Client: The target is the Rap1a immunity protein domain-containing protein from a Sphingomonadales bacterium.

Target sequence: MPVIRRLGWAAGLVLLAVALPAQAMPVSEFLKRWERLGTLGQMAGLDPDGAALTSELRGIVEGFRIDVDAGAKASKPIACPPPKGEAQLASGPLIAYLGGLSPTEQEAELKPALYAYLIKLYPCPAA

Starting minibinder: SELEKFEKEYLKELEIFKKELEKLKKEAKENGDKKIFLKGYRKDKKIFSEEFGEAPDFVLDFYGDEVYNELN

Consultant: Every structure and change in binding I describe is predicted, not measured.

Client: Is the candidate with glycine in place of the binder's Leu11 and leucine in place of its Glu54 an improvement over the start?

Consultant: No, it's a predicted step backward. Neither design has a reliable placement on the target, so contacts can't explain it.

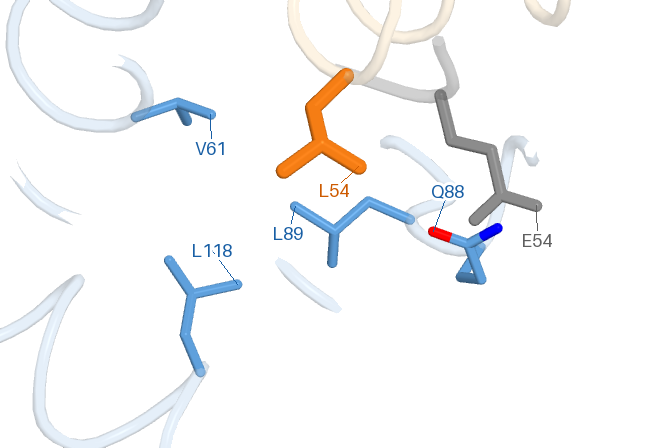
Leucine in place of Glu54 near target Val61, Gln88 and Leu89, with the old binder overlaid on the new pose (old side chain gray, new orange, target blue). Each close-up shows one of several predicted models, with close polar atoms joined by dashes; the text counts only contacts that most of the models share.

Client: Do methionine in place of Ala55 and glutamine in place of Pro56 reduce binding?

Consultant: Yes, they reduce predicted binding. Both sit in the binder's third helix, but how it meets the target remains uncertain, as does the cause.

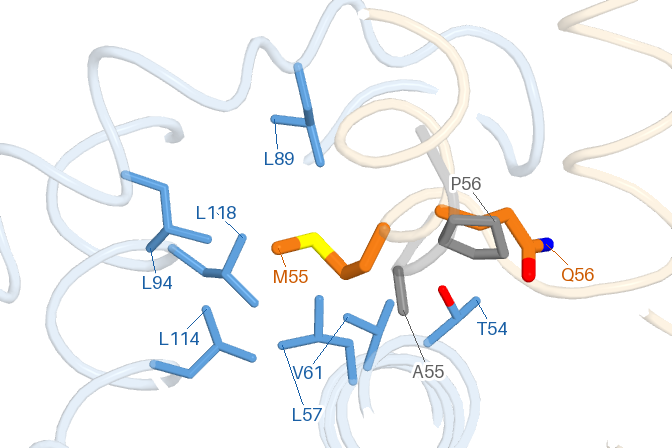
Methionine in place of Ala55 and glutamine in place of Pro56 near target Thr54, Leu57 and Val61, with the old binder overlaid on the new pose.

Client: Before I order glutamine in place of Glu7 and asparagine in place of Asp61, do they hurt binding?

Consultant: No, they're actually predicted to help, and this becomes the current lead. A defined complex emerges, with Gln7 on the first helix against target Met43 and Leu46, while Asn61 makes no lasting contact. Shedding a charge beside those hydrophobic residues may help, though either replacement could be responsible.

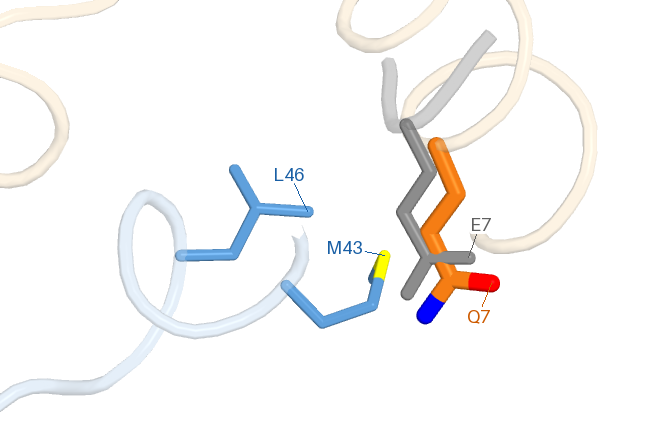
Glutamine in place of Glu7, with target Met43 and Leu46.

Client: Is binding lower or higher with methionine in place of Tyr10 and glutamate in place of Asp57?

Consultant: Far lower in the prediction, and the binder's placement becomes uncertain. In the current lead, Tyr10 rests on target Gly45 and Leu46 and hydrogen-bonds to the target's Gln42 backbone. Asp57 touches target Thr54 and forms a salt bridge with target Arg58. Glutamate keeps that charge, so I suspect the lost tyrosine more.

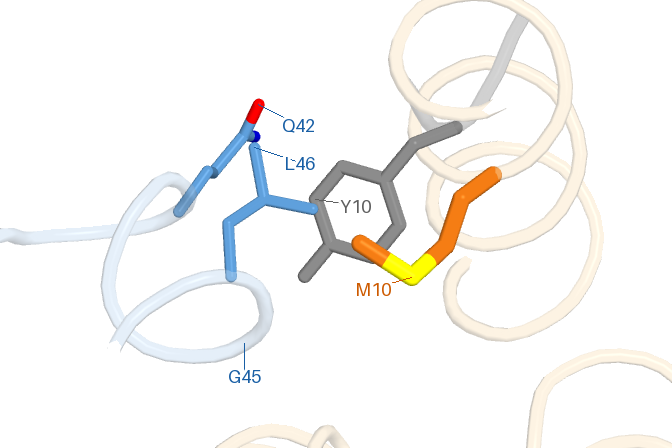
Methionine in place of Tyr10, with target Gln42, Gly45 and Leu46.

Client: Do serine in place of Ala55 and alanine in place of Pro56 improve on the current lead?

Consultant: Yes, it's a predicted improvement, and both carry forward. Ala55 only grazes the target, whereas Ser55 lies against target Leu46 and hydrogen-bonds to the backbone of target Asp47 and Ala51. Pro56 simply rests on target Gly45, while Ala56 makes a backbone-to-backbone hydrogen bond with it, plausibly using the amide hydrogen that proline lacks.

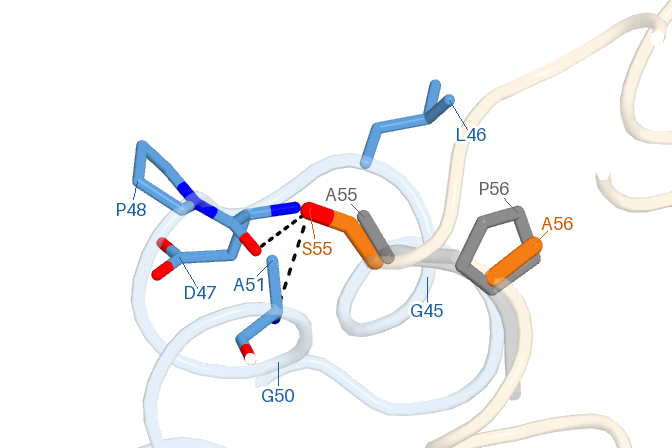
Serine in place of Ala55 and alanine in place of Pro56, with target Gly45, Leu46, Asp47 and Ala51.

Client: Do serine in place of Arg42 and lysine in place of Ser55 reduce binding?

Consultant: Yes, modelled binding falls sharply, leaving no dependable complex. Arg42, on the second helix, hydrogen-bonds to target Gln88 and the backbone of target Gly85 and Ala87. Serine probably can't reach that far, and lysine may be too long for Ser55's niche.

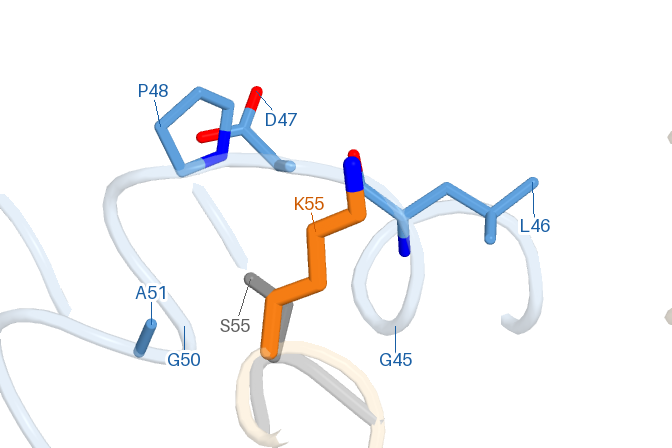
Lysine in place of Ser55, overlaid on the earlier pose beside target Leu46, Asp47 and Ala51.

Client: Before I order tryptophan in place of Tyr10 and valine in place of Leu38, does binding suffer?

Consultant: Yes, predicted binding suffers badly, and the binder has no settled position. Tryptophan is bulkier than Tyr10 and lacks its hydroxyl, so it may fit poorly by target Gln42 and Gly45. Valine may also fall short of target Gln88, which Leu38 touches.

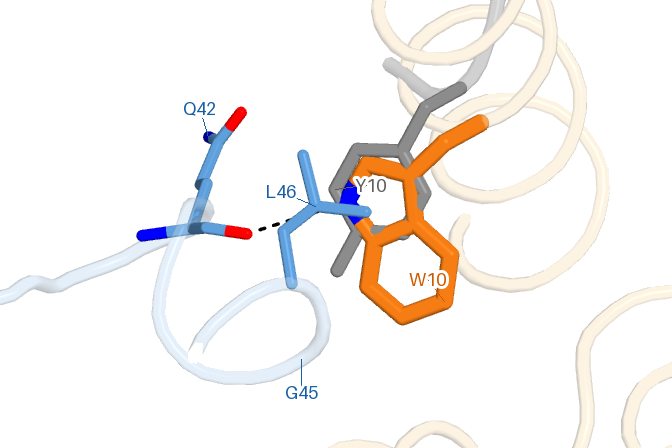
Tryptophan in place of Tyr10, with target Gln42, Gly45 and Leu46.

Client: Is binding lower or higher with isoleucine in place of Tyr10 and lysine in place of Leu11?

Consultant: Much lower, as computed, with no trustworthy arrangement. Tyr10's ring and hydroxyl go, and a charge arrives where Leu11 leans on target Gln42 and Met43. Either could unseat the first helix.

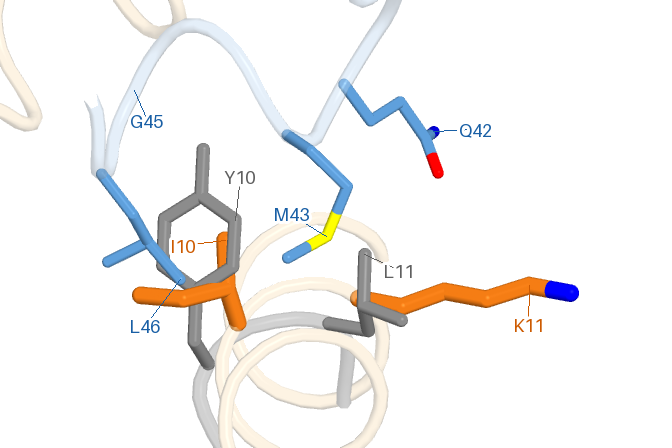
Isoleucine in place of Tyr10 and lysine in place of Leu11, overlaid on the earlier pose beside target Gln42, Met43 and Leu46.

Client: Is the candidate with leucine in place of Asp57 and lysine in place of Phe62 an improvement?

Consultant: Yes, a modelled improvement, making it the current lead. Position 57 trades its salt bridge with target Arg58 for packing against target Thr54. Lys62 lies against target Trp34, whereas Phe62 has no consistent contact. Binder Glu54 and Ser55 also pick up target Ala51 and Gly50, respectively. The added packing may outweigh the lost charge pair.

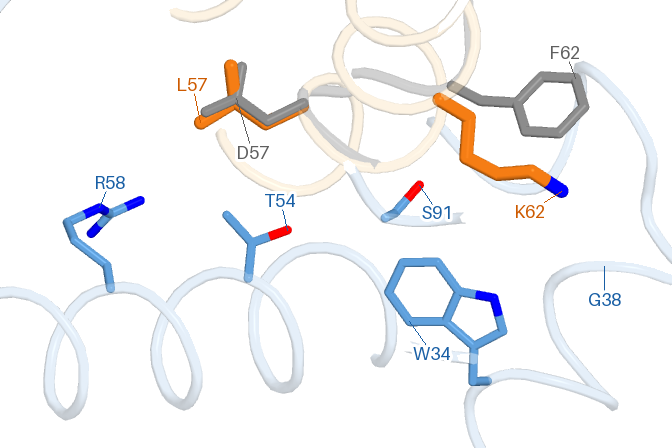
Leucine in place of Asp57 and lysine in place of Phe62, with target Trp34, Thr54 and Arg58.

Client: Does aspartate in place of both Leu11 and Val59 reduce binding?

Consultant: Yes, predicted binding drops steeply, and the complex becomes ill-defined. Leu11 covers target Gln42 and Met43, and Val59 covers target Gln42, Ala44 and Gly45. Burying carboxylates against that uncharged stretch is probably costly, since they must give up water.

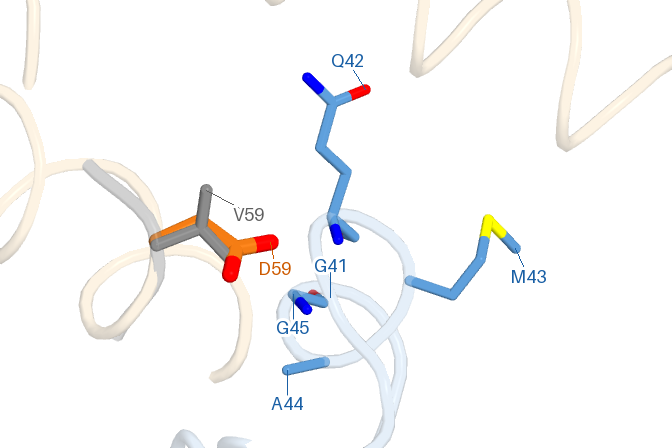
Aspartate in place of Val59, overlaid on the earlier pose beside target Gln42, Ala44 and Gly45.

Client: Before asparagine in place of Phe58 and phenylalanine in place of Asn69 go on the order sheet, do they hurt?

Consultant: Yes, computed binding suffers greatly, with no reliable docking. Phe58 nestles among target Trp34, Leu37, Ala44 and Gly50, while Asn69 only brushes target Ala90. Taking the ring out of that hydrophobic patch seems the likelier cause.

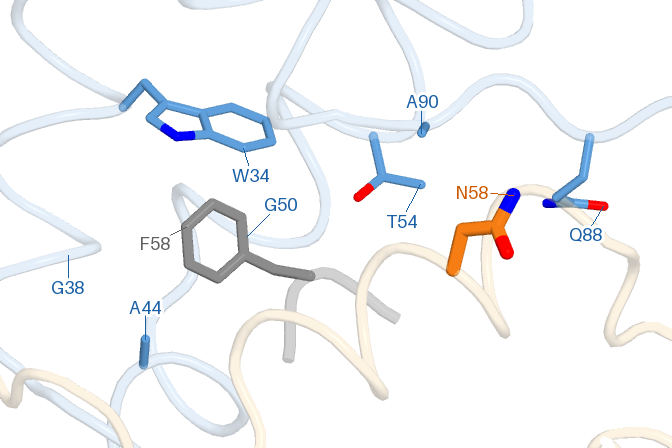
Asparagine in place of Phe58, overlaid on the earlier pose beside target Trp34, Ala44 and Gly50.

Client: Is binding lower or higher with glutamine in place of Lys62 and phenylalanine in place of Asp65?

Consultant: It's predicted to be far lower, without a clear binding position. Lys62 touches target Trp34, while Asp65 hydrogen-bonds to target Gln88 and sits against target Ala90. A bulky ring might crowd that target loop, but I can't separate the two replacements.

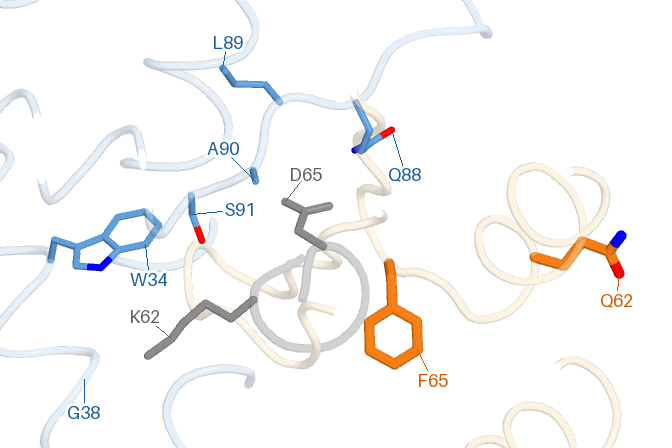
Glutamine in place of Lys62 and phenylalanine in place of Asp65, overlaid on the earlier pose beside target Trp34, Gln88 and Ala90.

Client: Do phenylalanine in place of Tyr10 and isoleucine in place of Arg42 improve on the current lead?

Consultant: No, the prediction is a step backward. Phe10 still covers target Gly45 and Leu46 but loses the hydrogen bond to target Gln42. Ile42 still touches target Gly85 but loses arginine's hydrogen bonds. Packing survives at both sites, which suggests the polar contacts matter.

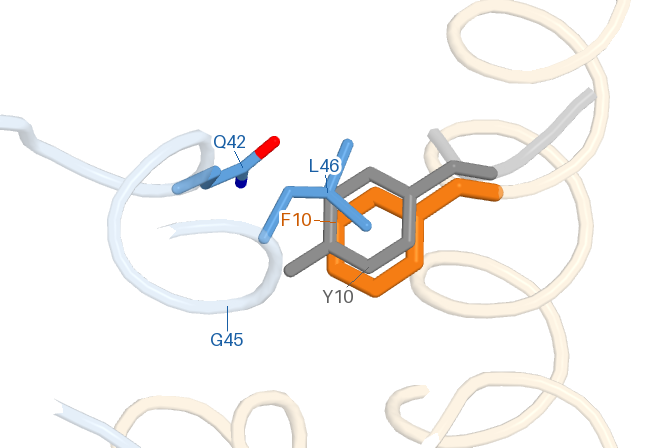
Phenylalanine in place of Tyr10, with target Gln42, Gly45 and Leu46.

Client: Do methionine in place of Phe6 and aspartate in place of Ser55 reduce binding?

Consultant: Yes, by a large predicted margin. Met6 keeps Phe6's contact with target Leu46. Asp55 shifts its packing to target Asp47 and Pro48, retaining the hydrogen bond to the Ala51 backbone but losing the one to Asp47. Elsewhere, binder Phe58 gains target Gly38 and binder Leu11 loses target Gln42. Aspartate may be repelled by the target's Asp47, and it lacks serine's hydroxyl donor.

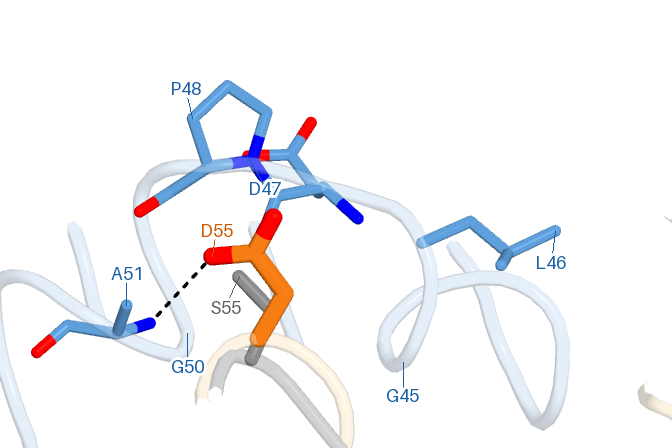
Aspartate in place of Ser55, with target Asp47, Pro48 and Ala51.

Client: Before I order arginine in place of Glu51 and tyrosine in place of Phe58, do they hurt binding?

Consultant: No, they're expected to help, and both join the current lead. Tyr58 stays against target Trp34, Leu37 and Ala44 and adds a hydrogen bond to the target's Gly38 backbone. It leaves target Gly50, and binder Leu11 leaves target Gln42. Position 51 has no stable contact either way, so the new hydroxyl is the likelier contributor, though it isn't tested alone.

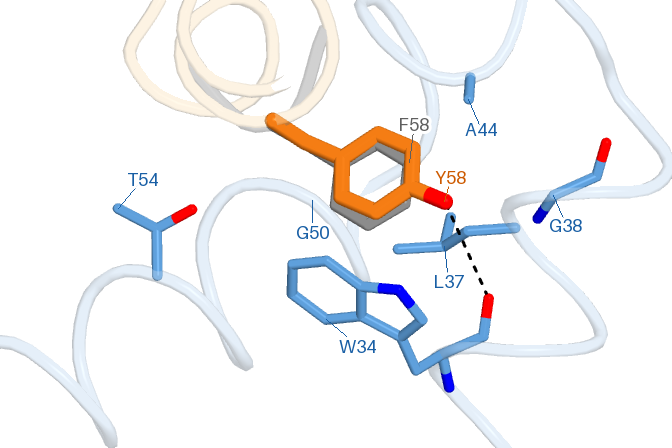
Tyrosine in place of Phe58, with target Trp34, Leu37, Gly38 and Ala44.

Client: Is binding lower or higher with proline in place of Ser55 and glutamate in place of Lys62?

Consultant: Lower, as modelled. Pro55 fills the same niche without serine's hydrogen bonds. Glu62 hydrogen-bonds to target Ser91, which Lys62 only skims, and Tyr58 regains target Gly50, but binder Asp65 lets go of target Gln88 and Ala90. The missing serine hydroxyl is a plausible cause.

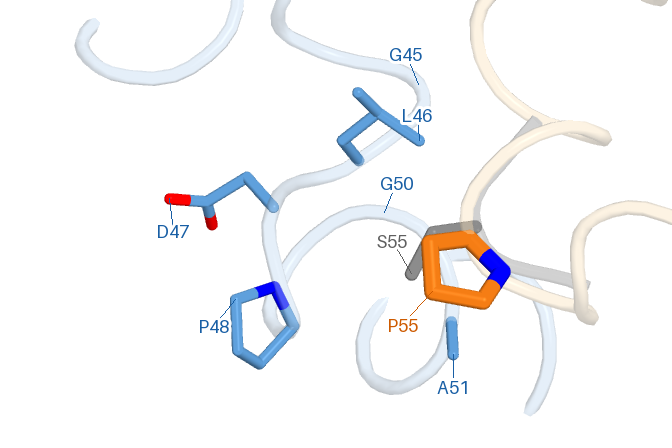
Proline in place of Ser55, with target Leu46, Asp47, Gly50 and Ala51.

Client: Is the candidate with glutamate in place of Phe6 and arginine in place of Lys35 an improvement?

Consultant: No, it's a computed step backward. Phe6 and Lys35 only graze target Leu46 and Glu86, respectively, and neither replacement holds a contact. Binder Ser55 also stops packing against target Ala51. These small changes don't clearly explain the result.

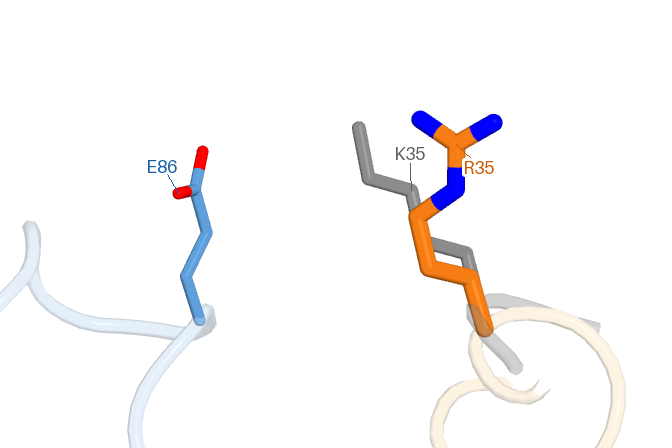
Arginine in place of Lys35, with target Glu86.

Client: Do isoleucine in place of Leu11 and glycine in place of Asp65 reduce binding?

Consultant: No, predicted binding holds about level, and the current lead stays. Ile11 keeps target Met43 and adds target Gln42, while Tyr58 gains target Gly50. Gly65 gives up target Gln88 and Ala90, Arg42 loses its bond to that Gln88, and Val59 leaves target Gln42. Either gains offset losses, or Asp65's contacts contribute little.

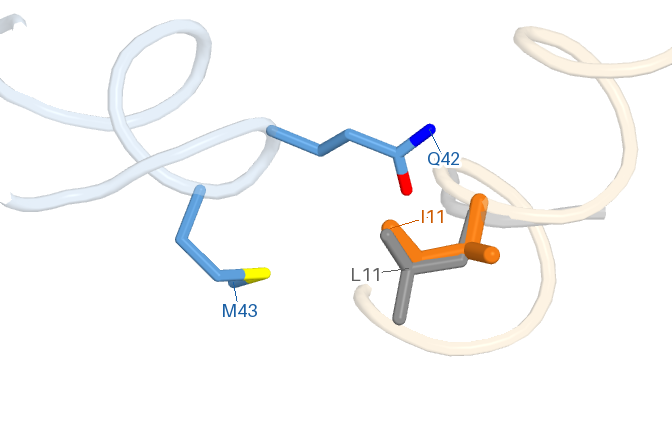
Isoleucine in place of Leu11, with target Gln42 and Met43.

Client: Before I order glycine in place of both Ser55 and Leu57, does it hurt binding?

Consultant: Yes, binding is predicted to suffer. Gly55 makes only glancing contact, without serine's hydrogen bonds, and Gly57 loses target Thr54. Binder Asp65 gains hydrogen bonds to target Ser91, but Arg42 loses its bond to target Gln88 and Val59 leaves target Gly45. Glycine's flexibility may also loosen the third helix.

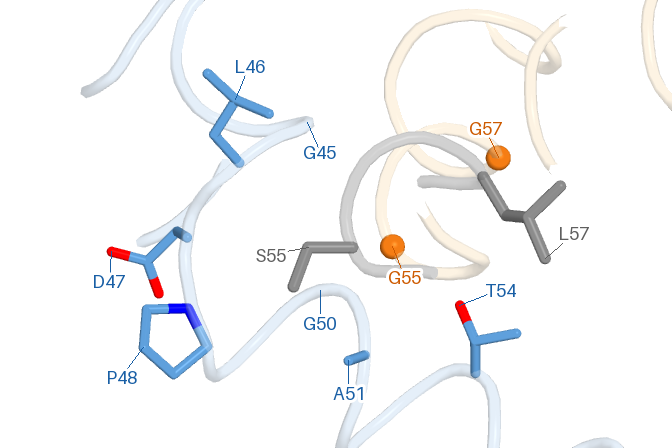
Glycine in place of Ser55 and Leu57, with target Asp47, Ala51 and Thr54.

Client: Which design is best overall?

Consultant: The one carrying Gln7, Arg51, Ser55, Ala56, Leu57, Tyr58, Asn61 and Lys62. It's predicted to bind far better than the start, with a confidently modelled interface.

Final sequence: SELEKFQKEYLKELEIFKKELEKLKKEAKENGDKKIFLKGYRKDKKIFSERFGESALYVLNKYGDEVYNELN

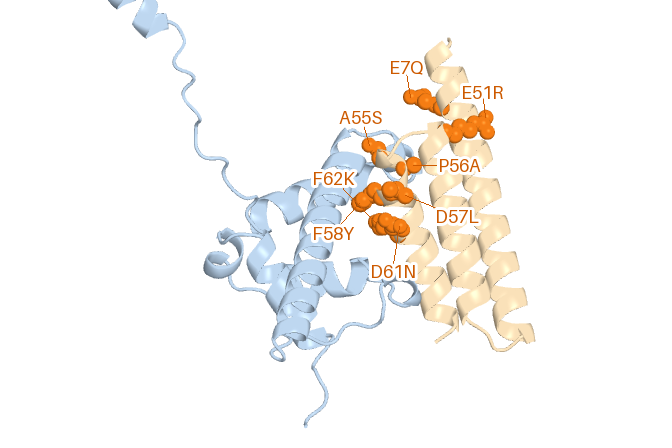
The final complex, with the target pale blue, the binder pale orange and side chains that differ from the start as orange spheres.

Client: What does this target want from a binder?

Consultant: The predictions favor hydrogen bonds to the target's backbone, surrounded by close packing. The replacements come in pairs, so each position's preference is an inference.

The binder's third helix carries most of the interface. It favors a small hydroxyl side chain at 55 for the backbone of target Asp47 and Ala51, alanine at 56 for backbone bonding to target Gly45, and tyrosine at 58 to cover target Trp34 and Leu37 while reaching Gly38. Nonpolar Leu57 and Val59 supply packing, and Glu54 pairs with target Arg58.

On the first helix, the predictions favor tyrosine at 10 for the target's Gln42 backbone, with neutral glutamine at 7 and leucine or isoleucine at 11 against target Met43. On the second, they favor arginine at 42, long enough to hydrogen-bond with target Gly85, Ala87 and Gln88.

They argue against replacing binder Tyr10, Arg42 or Ser55, putting charge at 11 or 59, removing the ring at 58, or adding bulk at 65.